The surface that the binder covers on reverse rubrerythrin-2 runs from a loop along the side of a helix, where hydrophobic side chains alternate with polar and acidic ones. The binder is a minibinder of 92 residues.

Target sequence: MSLIGLTKGTDLEQKIDEMWKGEAMAAAAYHAFAIVAEEKGLSQLSNELKKIAADEARHGGLYAALNGHTNLNLLETLSAMSNSEISAGEQIKELSKVIATLGFEDAAQAVKAAAEDESKHGKKLKELIEKYL

Starting binder sequence: RKYKPKNGDLYEQWASFRNFQMKEIKFLVSIHKRGLKDGLSREAIVDPFAVLRDPDNYDELFDIFVDIEEATGSVDAAMDVVMKRIKELQAQ

A model of the two together, with the target as the first chain:
């Protein structure tokens, strides 16, 4: 019935815990490979690698849920994450300015965009909480 | 200073790691701002990032920064000590 916590406290717990962390790393790795593919002009390969990355992230979420890492108050958790995302966005934006002063303008712009995404995620989470929770 | 993983639910694990990362970012930004302030002359080069490339130096300086900033609430107080230690390391 529920997938939540089925493997927690079982002989599988440690292995499932390794799997969710491995899937999280794989998801990021496939996005990095997609960047390489895009720089080589292989845009269709890049898009397919991003789709694989999305699957790996979904698998990681499944394994974390099976191990009971999602046994939490959803409203309180998403509210706290919203505030953390906004704060992180502000600090990462400052880091992007440091990167720019070192002369790495392309990297600075990419990091600034990631910082803006963090801020957008925090604001979006507040909207989602209001709408659904 | 090195990150020590925490057990717990996903929020506890994520928040613990994220908080550590934000302290590192604050440290690196603070060093850069102080280094630019102190080394505005092209002849008086202070390059705090070069010192940080040695992992042992990074760990020591970051530990100093966090300990003092958290104890005093003052980035400037932490950075005064950090910059003094950087100069000592550069003289080696």
């Amino acid at each position: 019935m529920s997938l939540i916590g089925l493997t927690k406290g079982t002989d599988l717990e440690q292995k499932i815990d390794e799997m969710w962390k491995g899937e999280a790393m794989a998801a990021a790795a496939y996005h990095a490979f997609a960047i390489v593919a895009e720089e080589k002009g292989l845009s269709q390969l890049s898009n397919e690698l991003k789709k694989i990355a999305a699957d790996e992230a979904r698998h990681g979420g499944l394994y974390a849920a099976l191990n009971g890492h999602t046994n939490l108050n959803l409203l309180e958790t998403l509210s706290a994450m919203s505030n953390s995302e906004i704060s992180a966005g502000e600090q990462i934006k400052e880091l992007s300015k440091v990167i720019a002063t070192l002369g790495f303008e392309d990297a600075a712009q990419a990091v600034k965009a990631a910082a803006e995404d963090e801020s957008k995620h925090g604001k979006k989470l507040k909207e989602l909480i209001e709408k659904y929770l | 200073r090195k990150y020590k993983p925490k057990n717990g639910d996903l929020y506890e694990q994520w928040a613990s790691f994220r908080n550590f990362q934000m302290k590192e970012i604050k440290f690196l930004v603070s060093i850069h701002k102080r280094g630019l302030k102190d080394g505005l002359s092209r002849e008086a080069i202070v390059d705090p990032f070069a010192v940080l490339r040695d992992p042992d130096n990074y760990d020591e300086l970051f530990d100093i920064f966090v300990d003092i900033e958290e104890a005093t609430g003052s980035v400037d107080a932490a950075m005064d000590v950090v910059m003094k230690r950087i100069k000592e390391l550069q003289a080696q």

All structures and binding effects described here are computed predictions, not measurements.

At the start, binder Gly8, Asp9, Leu10 and Gln13 gather around the target loop containing His69. The binder's first helix then follows the target helix from Thr77 to Thr101. Each trial mutates the working design, the best binder so far.

## Trial 1: Tyr11 and Lys33

Mutating binder Tyr11 to Lys and Lys33 to Ile is expected to weaken binding. Both lie in the first helix, where Tyr11 rests against target Thr77, Ala80 and Met81, and Lys33 forms a salt bridge with target Glu94. The variant cannot be placed reliably on the target. Lost packing, lost charge pairing or both could be responsible, and neither mutation is kept.

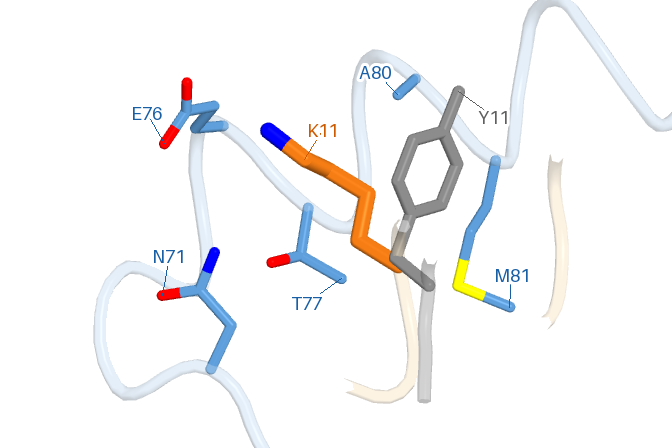
Binder Tyr11 to Lys, with the old side chain in gray, the new one in orange, and target residues including Thr77, Ala80 and Met81 in blue. Each close-up shows one of several predicted models, with close polar atoms joined by dashes; the text goes by what most predictions agree on, which may be fewer bonds.

## Trial 2: Val29

In simulations of the complex, the Val29 to Ser variant is predicted to bind less favorably than the working design. From the first helix, valine lies against target Glu94, Leu95 and Val98. No dependable bound structure emerges for serine, but a smaller, polar side chain probably covers this largely nonpolar patch poorly. Valine stays.

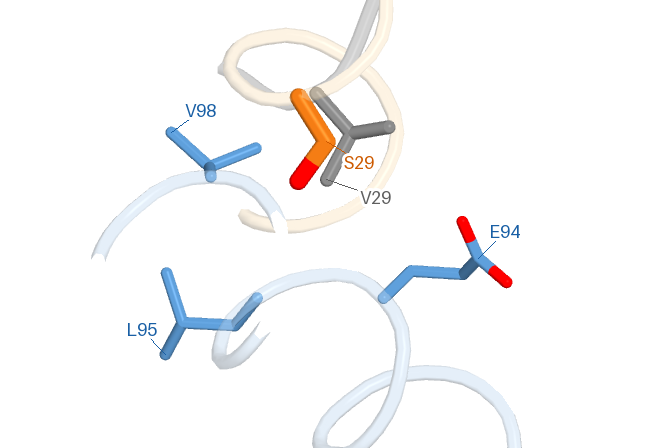
Binder Val29 to Ser beside target Glu94, Leu95 and Val98.

## Trial 3: Met22

Adding Met22 to Asn to the binder should make predicted binding weaker. Methionine, midway along the first helix, contacts target Ala88 and Gln91. Asparagine is shorter and more polar, so it may give up that packing without gaining a partner, although the variant's placement is too uncertain to tell. The mutation is dropped.

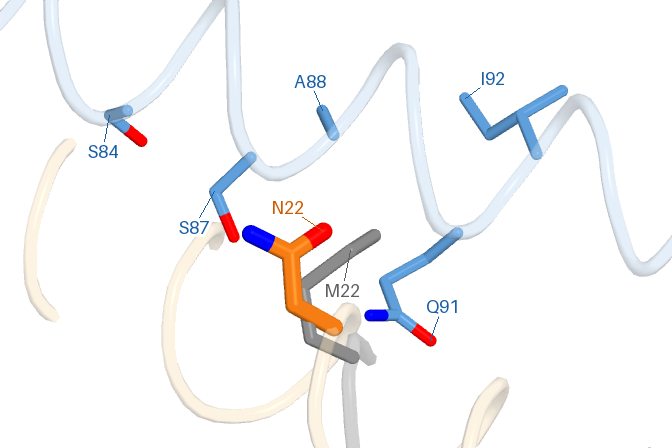
Binder Met22 to Asn near target Ala88, Gln91 and Ile92.

## Trial 4: Phe49

Phe49 to Ile, in the binder's second helix, is expected to leave binding about as it is. Phenylalanine only grazes target Leu102, and isoleucine makes no lasting contact, so there appears to be little to lose here. The working design keeps Phe49.

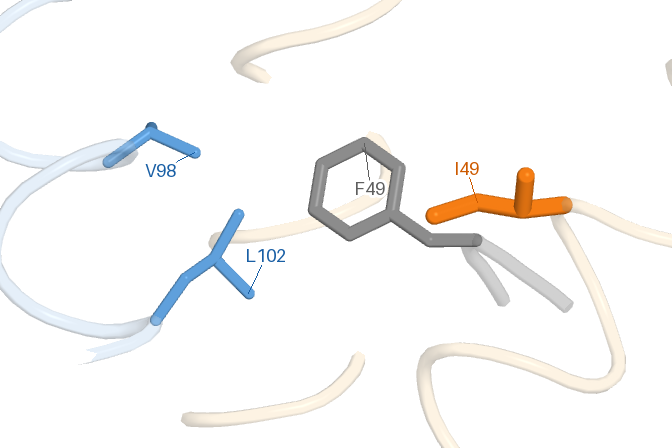
Binder Phe49 to Ile with target Val98 and Leu102.

## Trial 5: Leu10 and Tyr11

The variant carrying Leu10 to Lys and Tyr11 to Leu is modelled to bind about as favorably as the working design. Leu10 nestles against target Trp20, Ala64 and His69 and pairs its backbone with that of His69, whereas lysine merely brushes His69. Position 11 moves from target Thr77, Ala80 and Met81 to target His69 and Thr70.

The binder shifts as well. Its Gly8 and Gln13 lose their hydrogen bonds to target His69, and its Trp14 leaves target Ser84, but its Glu12 reaches target Leu72 and its Ala15 meets target Ala80 and Met81. These gains may offset the losses. Neither mutation is retained.

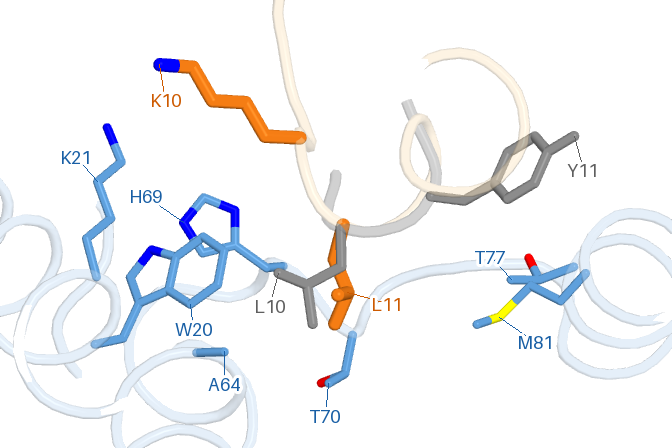
Binder Leu10 to Lys and Tyr11 to Leu among target Trp20, Ala64, His69, Thr70 and Met81.

## Trial 6: Lys26

Introducing Lys26 to Tyr should make little difference to predicted binding. This first-helix lysine only just reaches target Gln91, and tyrosine finds no stable partner, which suggests a peripheral position. Lysine remains.

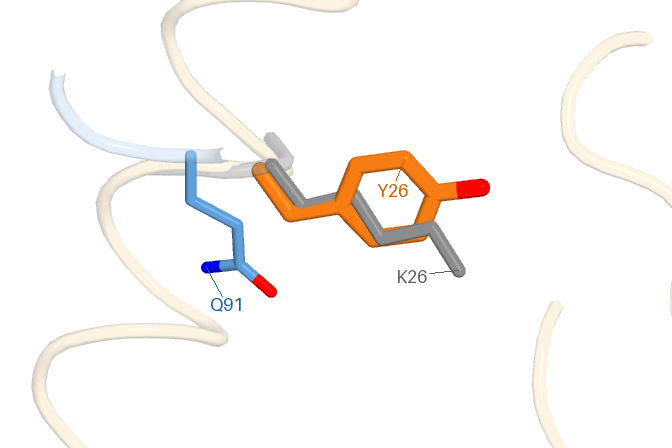
Binder Lys26 to Tyr near target Gln91.

## Trial 7: Asp9

Asp9 to Thr is expected to leave binding essentially unchanged. In the loop before the binder's first helix, either residue leans on target Leu72. That contact evidently does not require a negative charge. The mutation is not adopted.

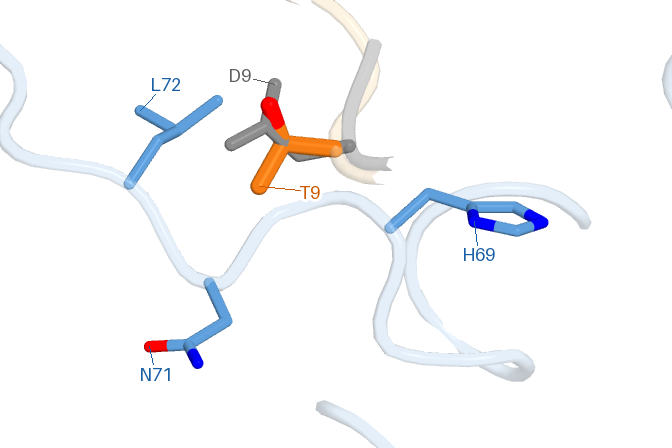
Binder Asp9 to Thr beside target His69, Asn71 and Leu72.

## Trial 8: Ile68

In simulations, the binder's Ile68 to Val variant is predicted to bind about as well as the working design. Neither side chain holds a contact with the target from this site in the third helix, so trimming one carbon plausibly leaves the interface alone. Isoleucine stays.

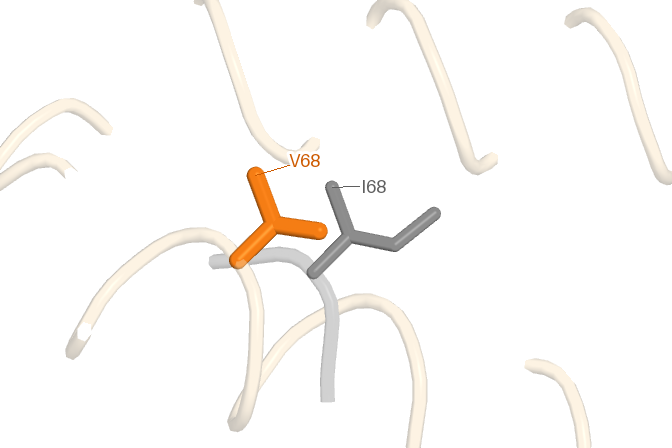
Binder Ile68 to Val, with no target residue near enough to draw.

## Trial 9: Met22 and Pro48

Adding Met22 to His and Pro48 to Ile should make predicted binding much tighter. Where methionine simply rests on target Ala88 and Gln91, His22 both packs against Gln91 and hydrogen-bonds to it through side chain and backbone. Position 48, in the second helix, has no persistent target contact before or after. Elsewhere, binder His32 gains packing with target Lys97 and Thr101, and binder Val46 with target Leu102, while binder Val29 leaves target Val98.

Histidine may offer a combination of reach, flat surface and hydrogen bonding that asparagine lacks, and replacing proline may let the second helix settle differently. The two contributions cannot be separated. Both mutations enter the working design.

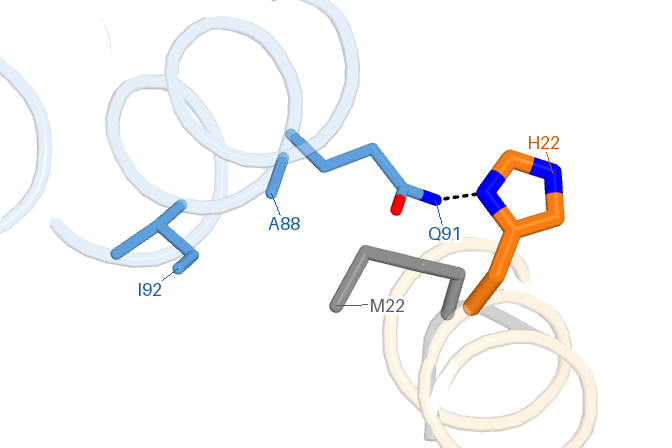
Binder Met22 to His with target Ala88, Gln91 and Ile92.

## Trial 10: Trp14

Trp14 to Tyr is expected to improve binding. Tyrosine preserves the first helix's aromatic packing against target Met81 and Ser84 and adds a hydrogen bond to target Glu85, whose carboxylate suits a hydroxyl donor. This bond is a likely source of the gain, although other contacts also change. Binder Asp9 and Arg18 gain packing with target Asn71 and Ala88, respectively, while binder Val29 loses target Leu95 and binder Lys33 loses its salt bridge. Tyr14 is carried forward.

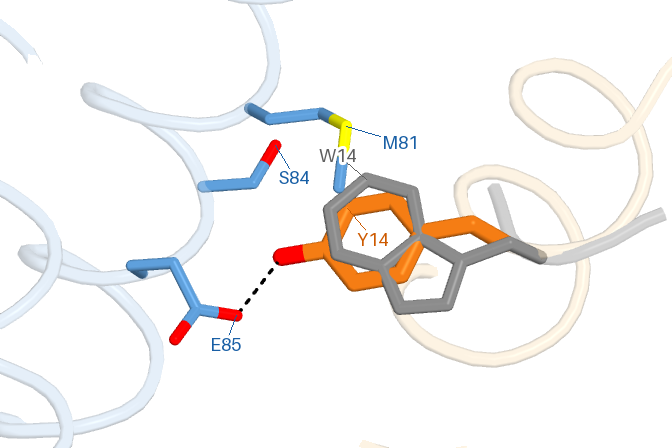
Binder Trp14 to Tyr against target Met81, Ser84 and Glu85.

## Trial 11: Lys33

The Lys33 to Arg variant is computed to bind about as favorably as the working design. Lysine now only skims target Glu94, and the longer arginine restores the salt bridge. Such a pair may be worth little when water competes for both charges. Lys33 is retained.

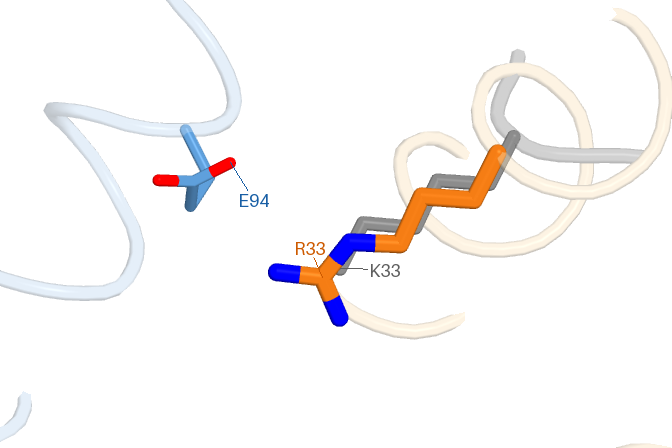
Binder Lys33 to Arg opposite target Glu94.

## Trial 12: Asp9

Changing binder Asp9 to Leu should tighten predicted binding. Both residues contact target His69 and Asn71, and the new interactions appear next door. Binder Leu10 gains packing with target Thr70 and a backbone hydrogen bond to target Asn71, to which binder Glu12 now also bonds. Leucine's nonpolar bulk may seat this segment more snugly on the target loop, a benefit not seen with the smaller threonine in an earlier design. Leu9 joins the working design.

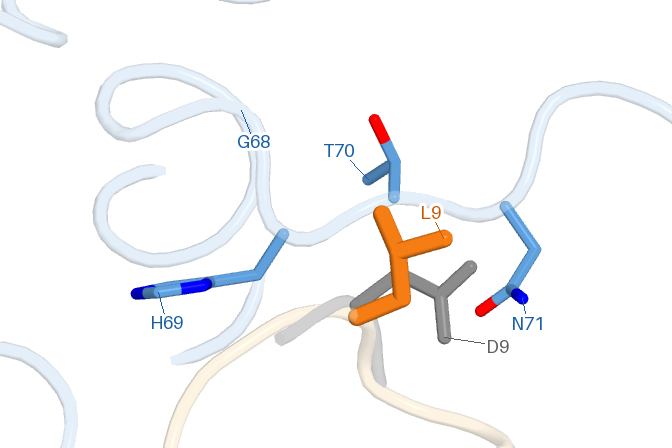
Binder Asp9 to Leu along target Gly68, His69, Thr70 and Asn71.

## Trial 13: Arg18

Arg18 to Asp is expected to leave binding roughly as it is. This first-helix arginine forms salt bridges with target Glu85 and Glu118 and lies against target Ala88, whereas aspartate scarcely reaches target Ser84 and Ala88. Binder Tyr14 also loses its bond to target Glu85, while the backbone of binder His22 gains one to target Gln91. The contacts do not explain why reversing the charge costs so little. Arginine stays.

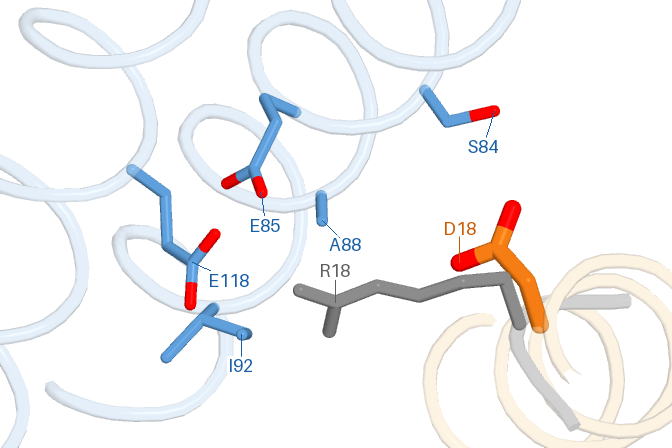
Binder Arg18 to Asp near target Ser84, Glu85, Ala88 and Glu118.

## Trial 14: Leu9 and Glu12

In simulations, the variant with Leu9 to Phe and Glu12 to Asp is predicted to bind far less favorably than the working design. Phenylalanine keeps contact with target His69 but not Asn71, and aspartate loses glutamate's hydrogen bond to Asn71. Binder Gly8 and Leu10 lose backbone bonds to target His69 and Asn71, respectively, and Leu10 leaves target Thr70. The bulkier ring, the shorter acid or both may unseat the segment. Both are discarded.

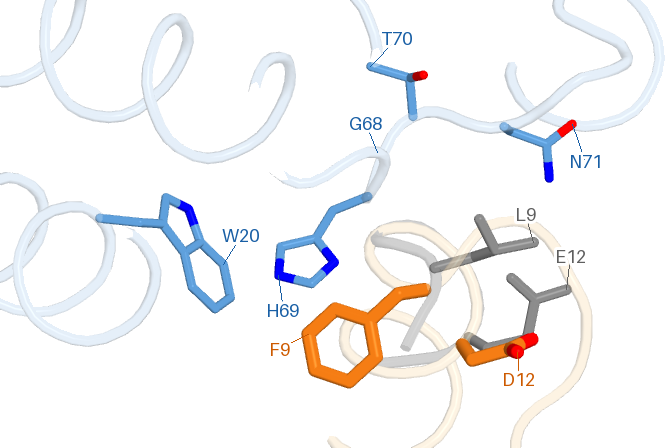
Binder Leu9 to Phe and Glu12 to Asp beside target His69, Thr70 and Asn71.

## Trial 15: Ile45

Adding Ile45 to Tyr should make predicted binding much weaker. Isoleucine, in the second helix, lightly touches target Thr101, while tyrosine holds no target contact. Losses appear far away: binder Leu9 parts from target His69, and binder Leu10 from target Thr70 and Asn71. The larger side chain may alter how the whole binder sits, though the local contacts do not show how. Ile45 remains.

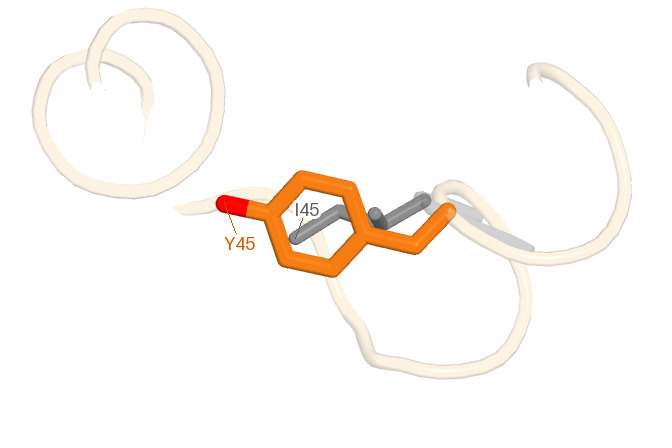
Binder Ile45 to Tyr, with the old binder overlaid on the new pose and no target residue close enough to draw.

## Trial 16: Asn7

Asn7 to His is expected to weaken binding sharply. This loop asparagine makes only glancing contact with target Asp17 and Lys21. Histidine instead lies against target Glu76 and Thr77 and hydrogen-bonds to the Glu76 backbone, and binder His22 gains a backbone bond to target Gln91. However, binder Gly8 loses its bond to target His69, and binder Leu9 and Leu10 lose packing with target Asn71 and Thr70, respectively. The new partners seem to draw the segment off the target loop. The mutation is rejected.

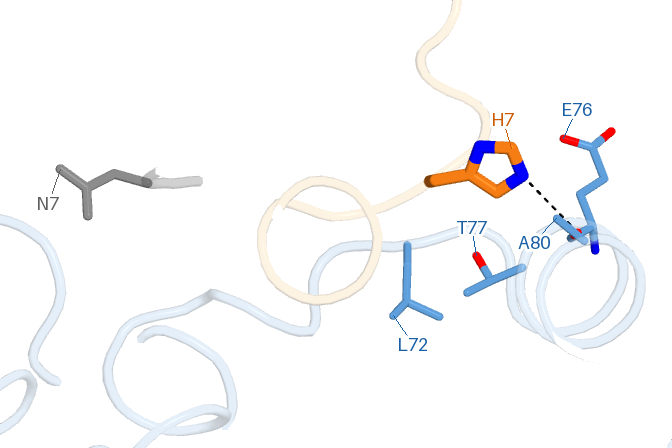
Binder Asn7 to His near target Glu76 and Thr77, with the old binder overlaid on the new pose.

## Trial 17: Tyr11 and Val46

With Tyr11 to Phe and Val46 to Thr, the binder is modelled to bind about as favorably as the working design. Phenylalanine keeps the packing with target Thr77, Ala80 and Met81 and the backbone bond to target Asn71, suggesting that the hydroxyl is dispensable. In the second helix, threonine meets target Leu102 as the similarly shaped valine does. Binder Tyr14 gains a hydrogen bond to target Ser84 without evident benefit. Neither mutation is kept.

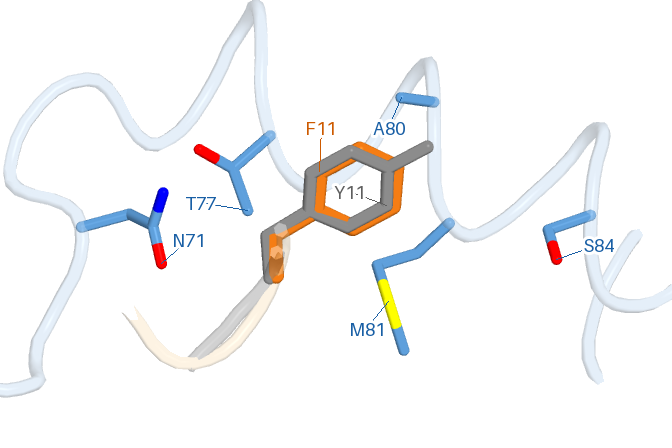
Binder Tyr11 to Phe with target Asn71, Thr77, Ala80 and Met81.

## Trial 18: Gln13

Introducing Gln13 to Tyr should weaken predicted binding. Glutamine, early in the first helix, now rests on target Trp20, but tyrosine finds no lasting contact. Binder Leu10 and Tyr11 also lose their backbone bonds to target Asn71, and Leu10 leaves target Thr70. A rigid ring may fit poorly where the flexible glutamine lies. Gln13 stays.

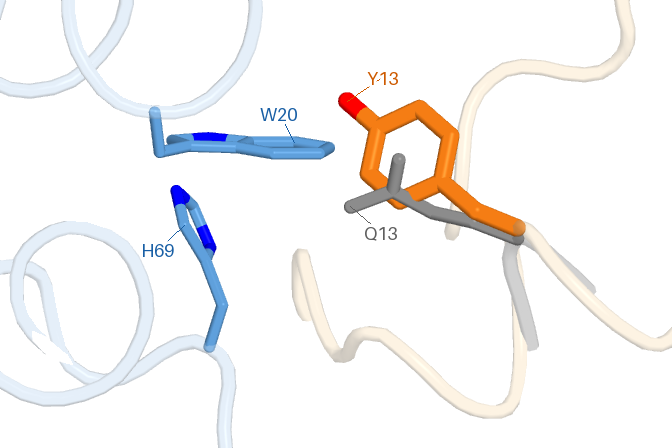
Binder Gln13 to Tyr near target Trp20 and His69.

## Trial 19: Asn7

Asn7 to Gln is expected to leave binding much the same. Both amides just brush target Asp17 and Lys21. Unlike histidine, glutamine takes up no new partners, which may be why it is tolerated. The working design keeps Asn7.

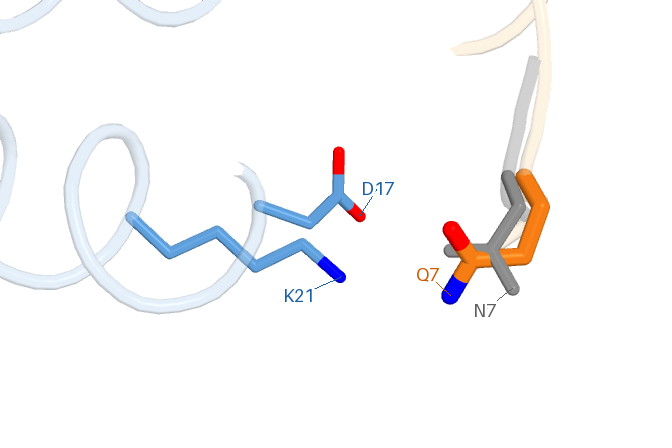
Binder Asn7 to Gln beside target Asp17 and Lys21.

## The resulting design

The best design overall carries Asp9 to Leu, Trp14 to Tyr, Met22 to His and Pro48 to Ile. It is predicted to bind far better than the starting binder, and its interface is modelled with confidence.

Final binder sequence: RKYKPKNGLLYEQYASFRNFQHKEIKFLVSIHKRGLKDGLSREAIVDIFAVLRDPDNYDELFDIFVDIEEATGSVDAAMDVVMKRIKELQAQ

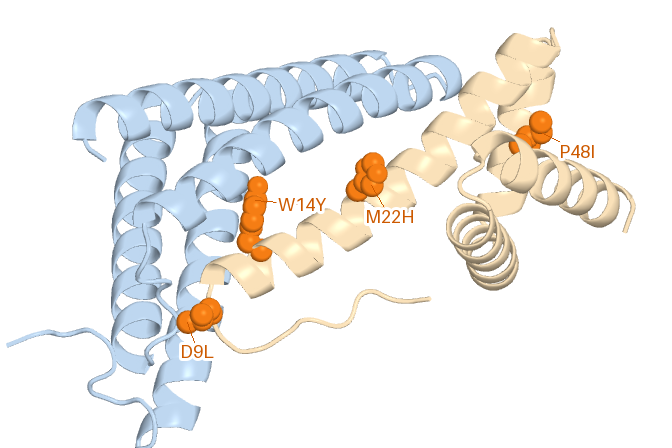
The whole final complex, with the target pale blue, the binder pale orange and the side chains that differ from the start as orange spheres.

## What the target wants from a binder

The predictions favor a close fit of binder positions 8 to 13 around target His69, Thr70 and Asn71. The backbones of binder Gly8, Leu10 and Tyr11 supply hydrogen bonds, supported by leucine packing at 9 and 10, glutamate at 12, and glutamine at 13 against target Trp20. Every large predicted loss comes with lost contacts at this loop, even when the mutation lies far away.

Along the target helix, they favor an aromatic ring at binder position 11, a ring that can hydrogen-bond to target Glu85 at 14, and a nonpolar side chain such as valine at 29. Histidine at 22, facing target Gln91, is favored in combination with isoleucine at 48. Binder Ile25, Leu28, His32, Val46 and Phe49 complete the packing over the stretch from target Gln91 to Leu102. The salt bridges from binder positions 18 and 33 appear to matter less, and the substitutions tried at 26 and 68 make little difference.

The predictions disfavor serine at 29, asparagine at 22, histidine at 7 and tyrosine at 13 or 45, as well as Lys11 combined with Ile33 and Phe9 combined with Asp12. They favor new contacts that leave the binder's hold on the target loop intact.